# Nanobody design against a plasmid stabilization protein from Acidobacteriota

Target, a plasmid stabilization protein from Acidobacteriota: MRIRFLSLANREVDDAVQWYEAREEGLSREFLDELDRVVRLVRRYPFAGMQIEPDVRRFLFTRFPYSLIYGIDEETIVVIAVASQHREPTYWSDRI

Starting nanobody, numbered sequentially along the chain: EVQLVESGGGLVQAGGSLRLSCVASGINVRDYPLAWYRQPPGNERDWVATIMRRVTDYADSVKGRFTVSRDNAKNTLYLQMNSLEPEDTATYYCWDYAHEIWGQGTLVTVSS

Predicted complex (target, then binder):
Amino acid sequence: MRIRFLSLANREVDDAVQWYEAREEGLSREFLDELDRVVRLVRRYPFAGMQIEPDVRRFLFTRFPYSLIYGIDEETIVVIAVASQHREPTYWSDRI
Amino acid sequence: EVQLVESGGGLVQAGGSLRLSCVASGINVRDYPLAWYRQPPGNERDWVATIMRRVTDYADSVKGRFTVSRDNAKNTLYLQMNSLEPEDTATYYCWDYAHEIWGQGTLVTVSS
Repeated sequence: MRIRFLSLANREVDDAVQWYEAREEGLSREFLDELDRVVRLVRRYPFAGMQIEPDVRRFLFTRFPYSLIYGIDEETIVVIAVASQHREPTYWSDRI
Repeated sequence: EVQLVESGGGLVQAGGSLRLSCVASGINVRDYPLAWYRQPPGNERDWVATIMRRVTDYADSVKGRFTVSRDNAKNTLYLQMNSLEPEDTATYYCWDYAHEIWGQGTLVTVSS
């Protein structure tokens, strides 16, 4: 399936990359590798994420305390958020 | 099966210190992001601290007073709590982000 990130989700990726790069060399690359693996899995298996709202699914990262929040719009996966899990669980709800 | 078991809670006077332990089974604490949360009486669970590899992050209310750490050989996560305040009174829980597993909790009561 096609994939599209909302601009706020892209900003969350950029923010996470900067945060991890400041803490440990190479850690931001590991974060991006995990994001890429999660995105590829969701593109192949769009319903693999847990349904958390009508038309919104969540897929957990394994090695980082983050989740991919996404919806499915026809043939496109829309990434709504790349969410740190200690934020309020529905902070992204006004993006849809 | 992943299990987390907290211990070390108790009654302590304000200004005191306490160390909580969270023993994990079914995972290696080294490999997964883990957290401490706390639930004050009559309130929702609040995030306290997260540890991932060598990276830690803390809620503003506990920065400088609490330290999260782990002992990989004992497969145990710790929360060192210093300069305790009555507002720190809560049941403290371990959380495994990857498996979405809570421990049973350990009660900390801070008296004035």

All structures and changes in binding described here were predicted by computation, and none was checked by experiment.

## CDR2 and CDR1

The first variant made the swap R54S in the binder's CDR2, where the arginine had formed a salt bridge with target E24. It was predicted to outperform the starting design and became the baseline. S54 hydrogen-bonded to the same glutamate. The contacts alone did not explain why this exchange helped.

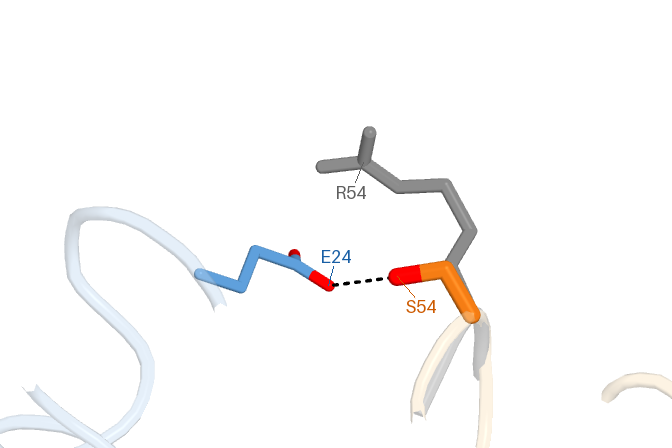
R54S beside target E24, with the old side chain in gray, the new one in orange and target residues in blue. Dashes in these pictures mark polar contacts in a single prediction; the text follows the consensus of the predictions, so the two can differ.

D31Y replaced a CDR1 aspartate whose backbone hydrogen-bonded to target R63. I'd call it a loser for predicted binding, and D31 stayed. The variant could not be placed reliably on the target. A backbone bond does not require a particular side chain, but the ring may have fitted poorly, or the lost negative charge may have mattered near the arginine.

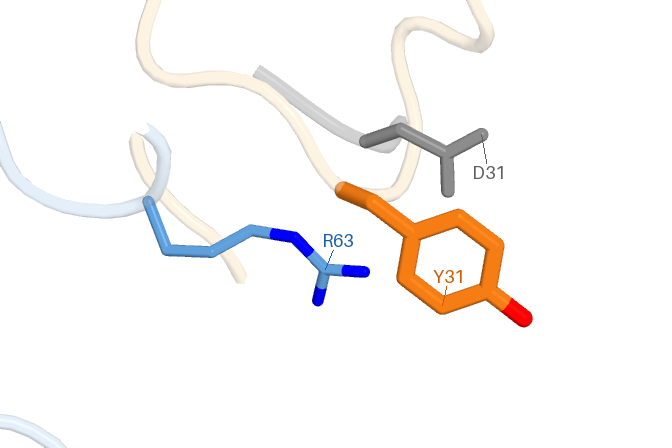
D31Y beside target R63.

The next variant combined L34M, M52F and D57E. Binder L34 in CDR1 had no consistent target contact; in CDR2, M52 lay against target Y20, L27 and F64, and D57 against W19. What the trio did to predicted binding was weaken it sharply, so it was dropped. No dependable complex emerged. A rigid ring at 52 may have crowded the hydrophobic patch, though any of the swaps could have contributed.

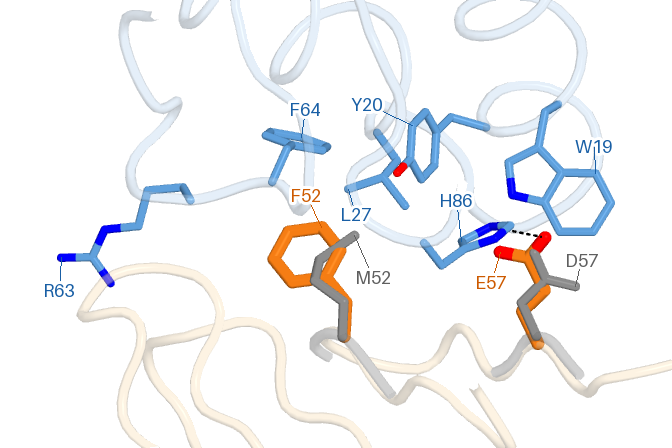
M52F and D57E with target W19, Y20, L27, R63, F64 and H86.

M52L, T56S and Y97G came next. Binder M52 sat on that same patch, T56 in CDR2 grazed target W19, and Y97 in CDR3 rested against target P65 and Q85. By the calculation, the set appeared to boost binding, and all three entered the baseline.

L52 kept Y20 and F64, S56 still grazed W19, and G97 only brushed L60 and Q85. Binder R53 gained packing against target E24, and the S54 backbone gained a hydrogen bond to it. CDR2 may have seated more closely, but no single swap could be credited.

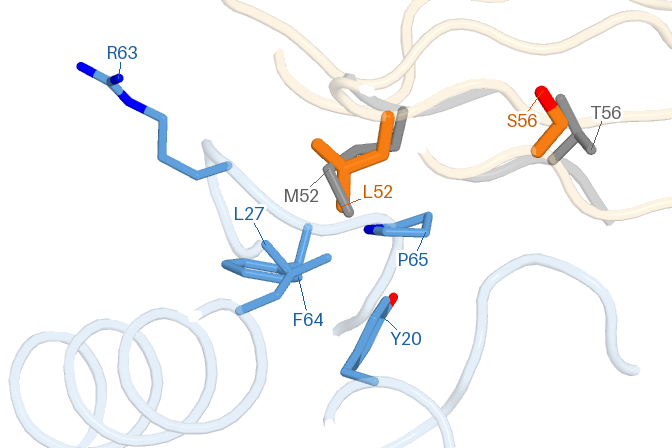
M52L and T56S with target Y20, L27, R63, F64 and P65.

R53Y changed the CDR2 arginine that lay against target E24 and formed salt bridges with both E24 and E30. Once it was introduced, the nanobody became a much weaker binder in the model, and R53 was retained. The variant had no reliable bound position. Tyrosine cannot offset two carboxylates, so the missing positive charge was the likely cause.

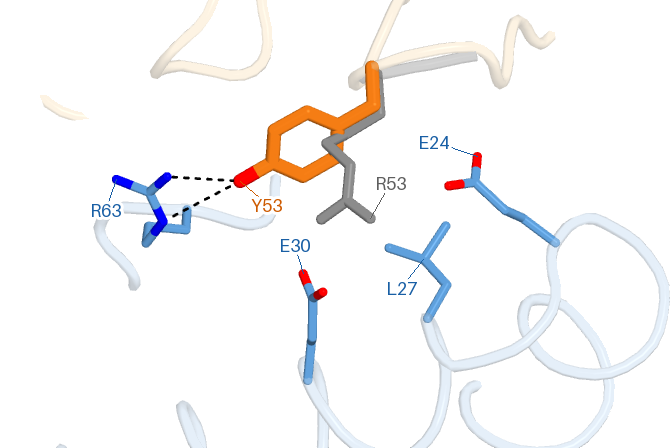
R53Y with target E24, L27, E30 and R63.

L52D was paired with S54A. The binder's leucine had touched target Y20 and F64, while its serine held E24 through backbone and side-chain hydrogen bonds. The pair was predicted to underperform the baseline by a wide margin and was set aside. Its placement was too uncertain to read contacts from. Burying a carboxylate against aromatic rings was probably costly, although the loss of the serine hydroxyl was not tested separately.

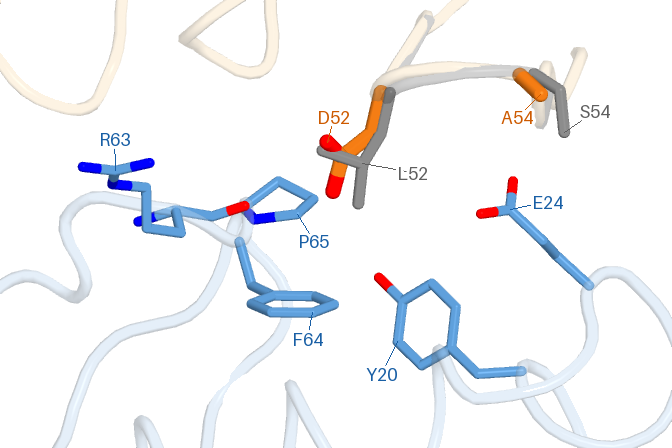
L52D and S54A overlaid on the baseline pose, with target Y20, E24, R63, F64 and P65.

## CDR3 and the other binding loops

N28I and G97Q were tried together. Binder N28 in CDR1 made no lasting target contact, and G97 only skimmed target L60 and Q85. I'd call this pair a big winner for predicted binding, and it became the baseline.

Q97 lay against target L60 and hydrogen-bonded to Q85 and to the backbone of F61, F64 and Y66. Binder Y32 gained contact with R63, W47 met Q85, and T50 hydrogen-bonded to Q85. Two links disappeared: binder Y37's hydrogen bond to the Q85 backbone and binder E100's salt bridge with target R58.

A glutamine amide both donates and accepts hydrogen bonds, which suits a loop with exposed backbone. Since I28 still made no steady contact, Q97 was the likelier source of the gain, though this variant did not isolate it.

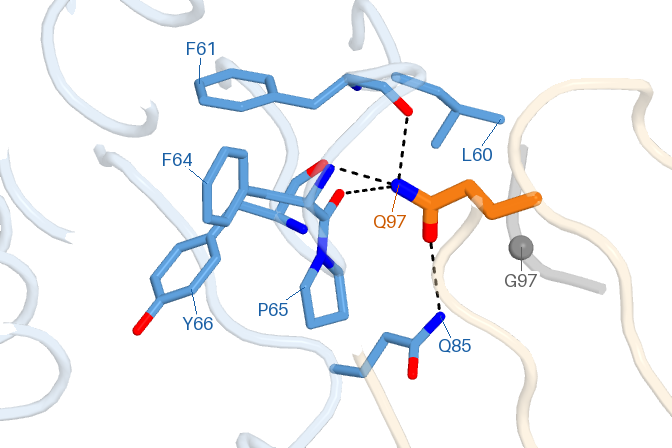
G97Q with target L60, F61, F64, P65, Y66 and Q85.

Y32L and A35L in CDR1 were combined with V55I in CDR2. Binder Y32 had leaned on target R63, A35 had grazed Q85, and V55 had touched R23 and L27. Their effect on modelled binding was to weaken it, leaving the baseline unchanged.

L32 only brushed T62, L35 reached P65, and I55 met W19 and R23. Binder T50 switched its hydrogen bond from Q85 to H86, W47 lost its packing against Q85, and S54 lost its backbone bond to E24. Despite some added contacts, the new shapes seemed to have shifted the binder away from a better fit.

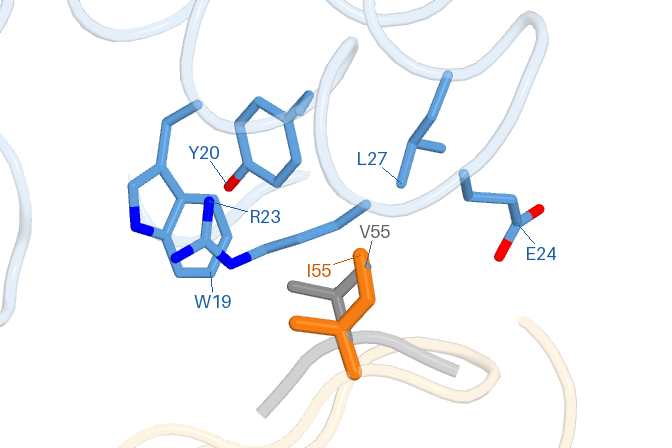
V55I with target W19, Y20, R23, E24 and L27.

Another variant carried L52A, S54A and A98P. Binder L52 had contacted target F64, S54 had hydrogen-bonded to E24, and A98 in CDR3 had rested on T62. In the predictions, the set appeared to compromise binding severely, and it was discarded. No trustworthy arrangement of the complex was found. The alanines removed hydrophobic bulk and a hydroxyl, while proline constrained the backbone next to Q97; any of these could have mattered.

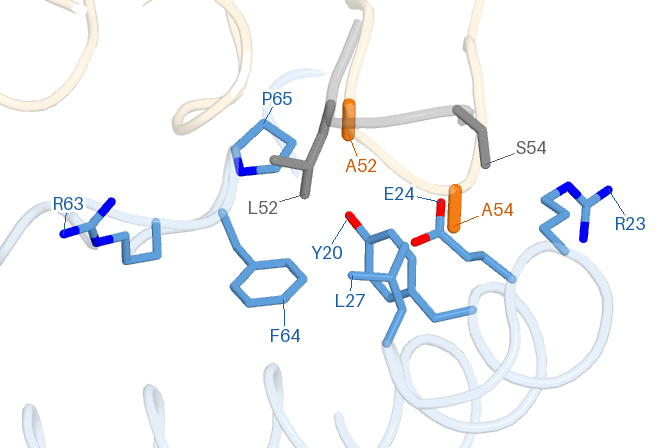
L52A and S54A overlaid on the baseline pose, with target Y20, R23, E24, L27, R63, F64 and P65.

## Along CDR2

D31Y appeared again, with the CDR2 swaps D57Q and Y58L. Binder D31 had its backbone bond to target R63, D57 touched W19 and hydrogen-bonded to H86, and Y58 grazed H86. With these in place, the nanobody became a far weaker predicted binder, and none was kept. Its position on the target was unresolved. D31Y had already hurt alone on an earlier baseline, so the cost of the other two remained unclear.

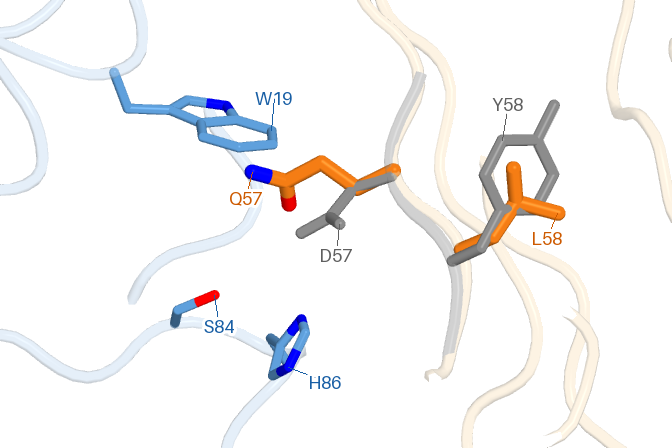
D57Q and Y58L overlaid on the baseline pose, with target W19, S84 and H86.

T50V, S54N and D57S changed three polar CDR2 residues. Binder T50 had touched target P65 and hydrogen-bonded to Q85, S54 had bonded to E24, and D57 had engaged W19 and H86. The set was computed to underperform the baseline and went no further.

V50 kept P65 but lacked a hydroxyl for Q85. N54 and S57 made only glancing contact with E24 and W19, respectively. Losing hydrogen bonds at all three sites plausibly explained the decline, without showing which loss counted.

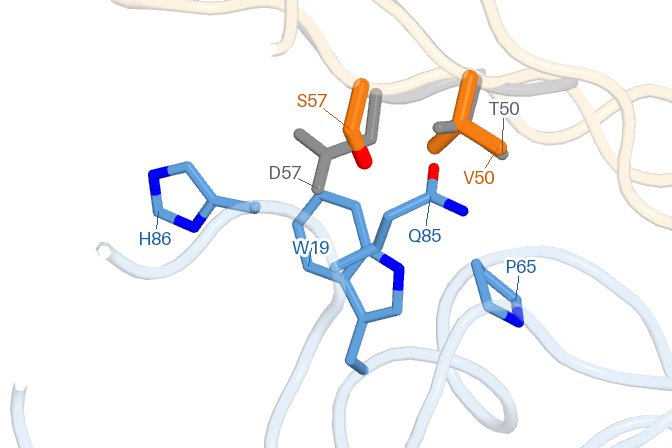
T50V and D57S with target W19, P65, Q85 and H86.

S54K alone replaced the binder serine that hydrogen-bonded to target E24 through both backbone and side chain. I'd call it neutral for predicted binding, and the baseline kept S54. K54 made only slight contact with E24. The serine's bonds therefore seemed dispensable here, perhaps because lysine's general attraction to the nearby glutamates compensated.

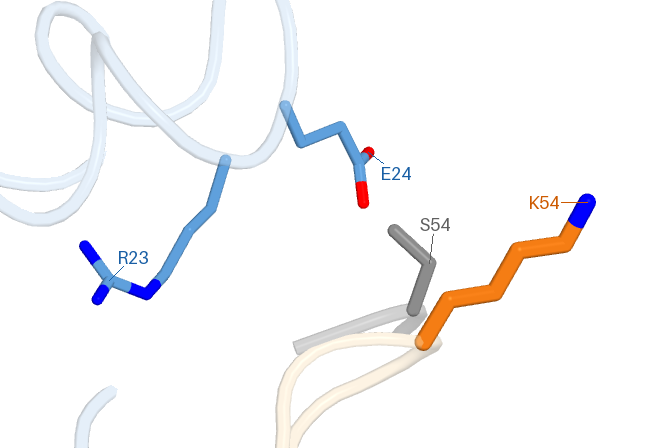
S54K with target R23 and E24.

## Around the target's F61–P65 loop

P33L changed the CDR1 proline that nestled against target R63, F64 and P65. What it did to computed binding was weaken it greatly, so P33 stayed.

L33 touched the same three residues, but its surroundings changed. Binder Y32 lost R63, W47 lost packing against Q85, and T50 lost P65, while T50 gained a bond to H86 and Q97 gained contact with T62. Proline's compact, rigid ring probably let its neighbours seat in a way that leucine did not.

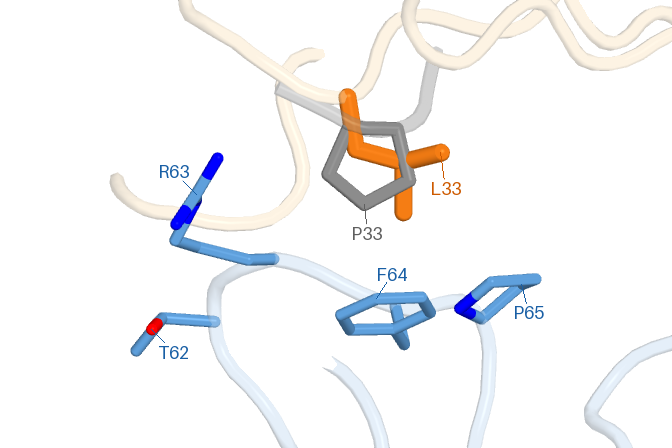
P33L with target T62, R63, F64 and P65.

S54E was combined with Q97G. Binder S54 had bonded to target E24, and Q97 had touched L60 and bonded to Q85 and the backbone of F61, F64 and Y66. According to the model, the pair appeared to compromise binding heavily, and it was rejected.

E54 only grazed E24, and G97 only grazed L60 and Q85. Binder Y37 and E100 recovered their earlier links, but W47's packing against Q85 and the T50–Q85 and D57–H86 bonds were lost. Removing the glutamine's network probably accounted for much of the drop, and repulsion between E54 and E24 may have added to it.

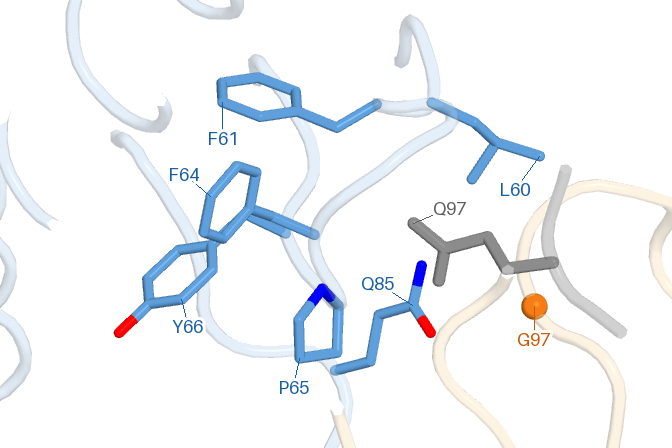
Q97G with target L60, F61, F64, P65, Y66 and Q85.

D31F replaced the binder aspartate whose backbone bonded to target R63. Once it was made, the nanobody was expected to bind much more weakly, and the baseline stood. F31 found no stable target contact, and binder Y32 lost R63 while D57 lost its bond to H86. As with tyrosine, an uncharged ring seemed unable to support the fit that aspartate allowed.

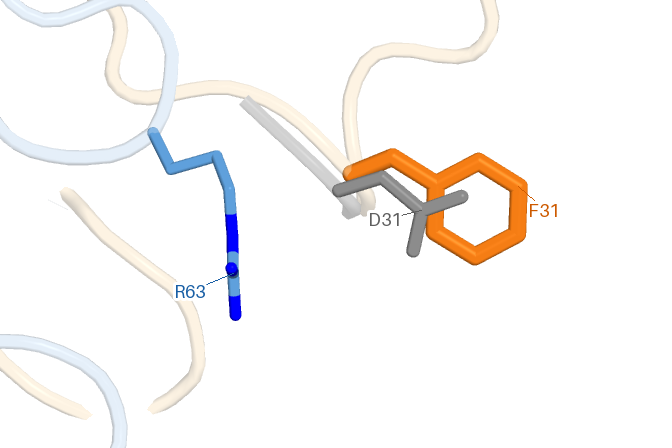
D31F beside target R63.

D31N came with R53D. Binder D31 had made the backbone bond to target R63, and R53 had formed salt bridges with E24 and E30. The pair was predicted to fall far short of the baseline and was not carried forward. The complex could not be modelled with confidence. Aspartate at 53 would probably repel both glutamates, which left the effect of the milder D31N unknown.

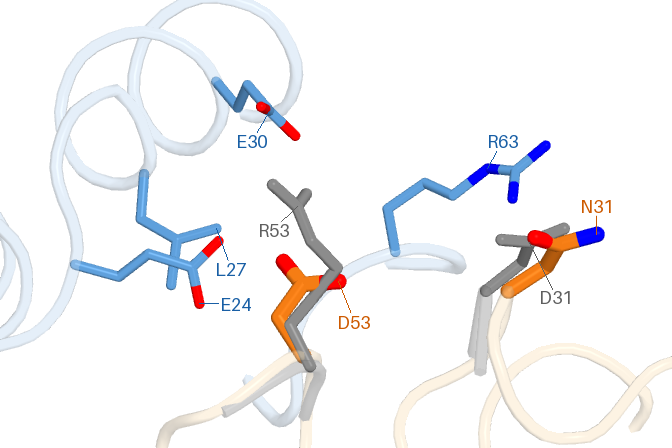
R53D and D31N overlaid on the baseline pose, with target E24, L27, E30 and R63.

Q97N shortened by one methylene the CDR3 side chain that touched target L60 and bonded to Q85 and the backbone of F61, F64 and Y66. I'd call it a heavy loser for modelled binding, and Q97 remained.

N97 kept the bonds to F61, F64 and Q85 but lost Y66 and L60. Binder T50 switched from Q85 to H86, Y32 lost R63, and W47 lost packing against Q85, although E100 regained target R58. This single swap suggested that the amide needed glutamine's full reach.

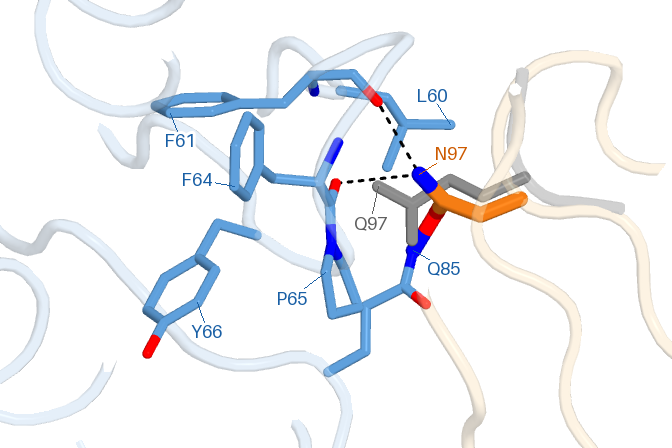
Q97N with target L60, F61, F64, P65, Y66 and Q85.

## What the target favors

The best design was the N28I/G97Q variant, which differed from the start by N28I, M52L, R54S, T56S and Y97Q. It was predicted to bind far better than the starting nanobody, with a confidently modelled interface.

Its sequence: EVQLVESGGGLVQAGGSLRLSCVASGIIVRDYPLAWYRQPPGNERDWVATILRSVSDYADSVKGRFTVSRDNAKNTLYLQMNSLEPEDTATYYCWDQAHEIWGQGTLVTVSS

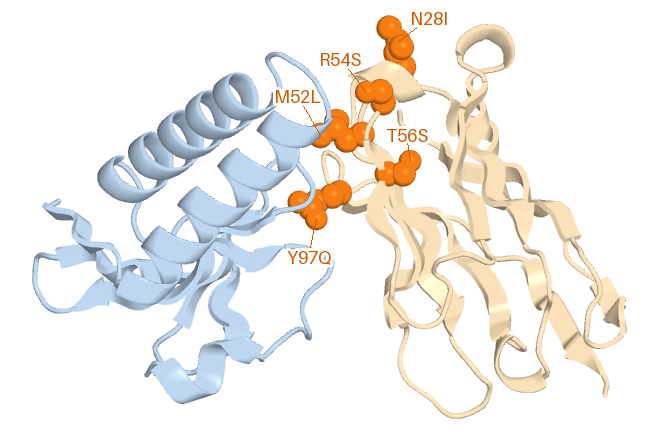
The whole final complex, with the target in pale blue, the binder in pale orange and side chains that differ from the start as orange spheres.

The predictions favored three anchors, each supported by a single swap. Binder Q97 supplied an amide long enough to reach the backbone of target F61, F64 and Y66 as well as Q85. R53 supplied positive charge for target E24 and E30. P33 supplied a compact ring against target R63, F64 and P65. Beside it, aspartate at 31 was preferred to either aromatic tried.

Evidence from combined swaps was less direct. It pointed to a medium-sized hydrophobic residue such as leucine at binder 52, against target F64, and to keeping T50 and D57 as hydrogen-bond partners for target Q85 and H86. Position 54 accepted serine or lysine about equally.

The predictions argued against shortening Q97, removing the charge at 53, exchanging P33 for leucine or placing an aromatic at 31. More tentatively, they disfavored acidic side chains at 52–54 and simultaneous changes around the contacts of binder Y32, W47 and T50 with target R63 and Q85.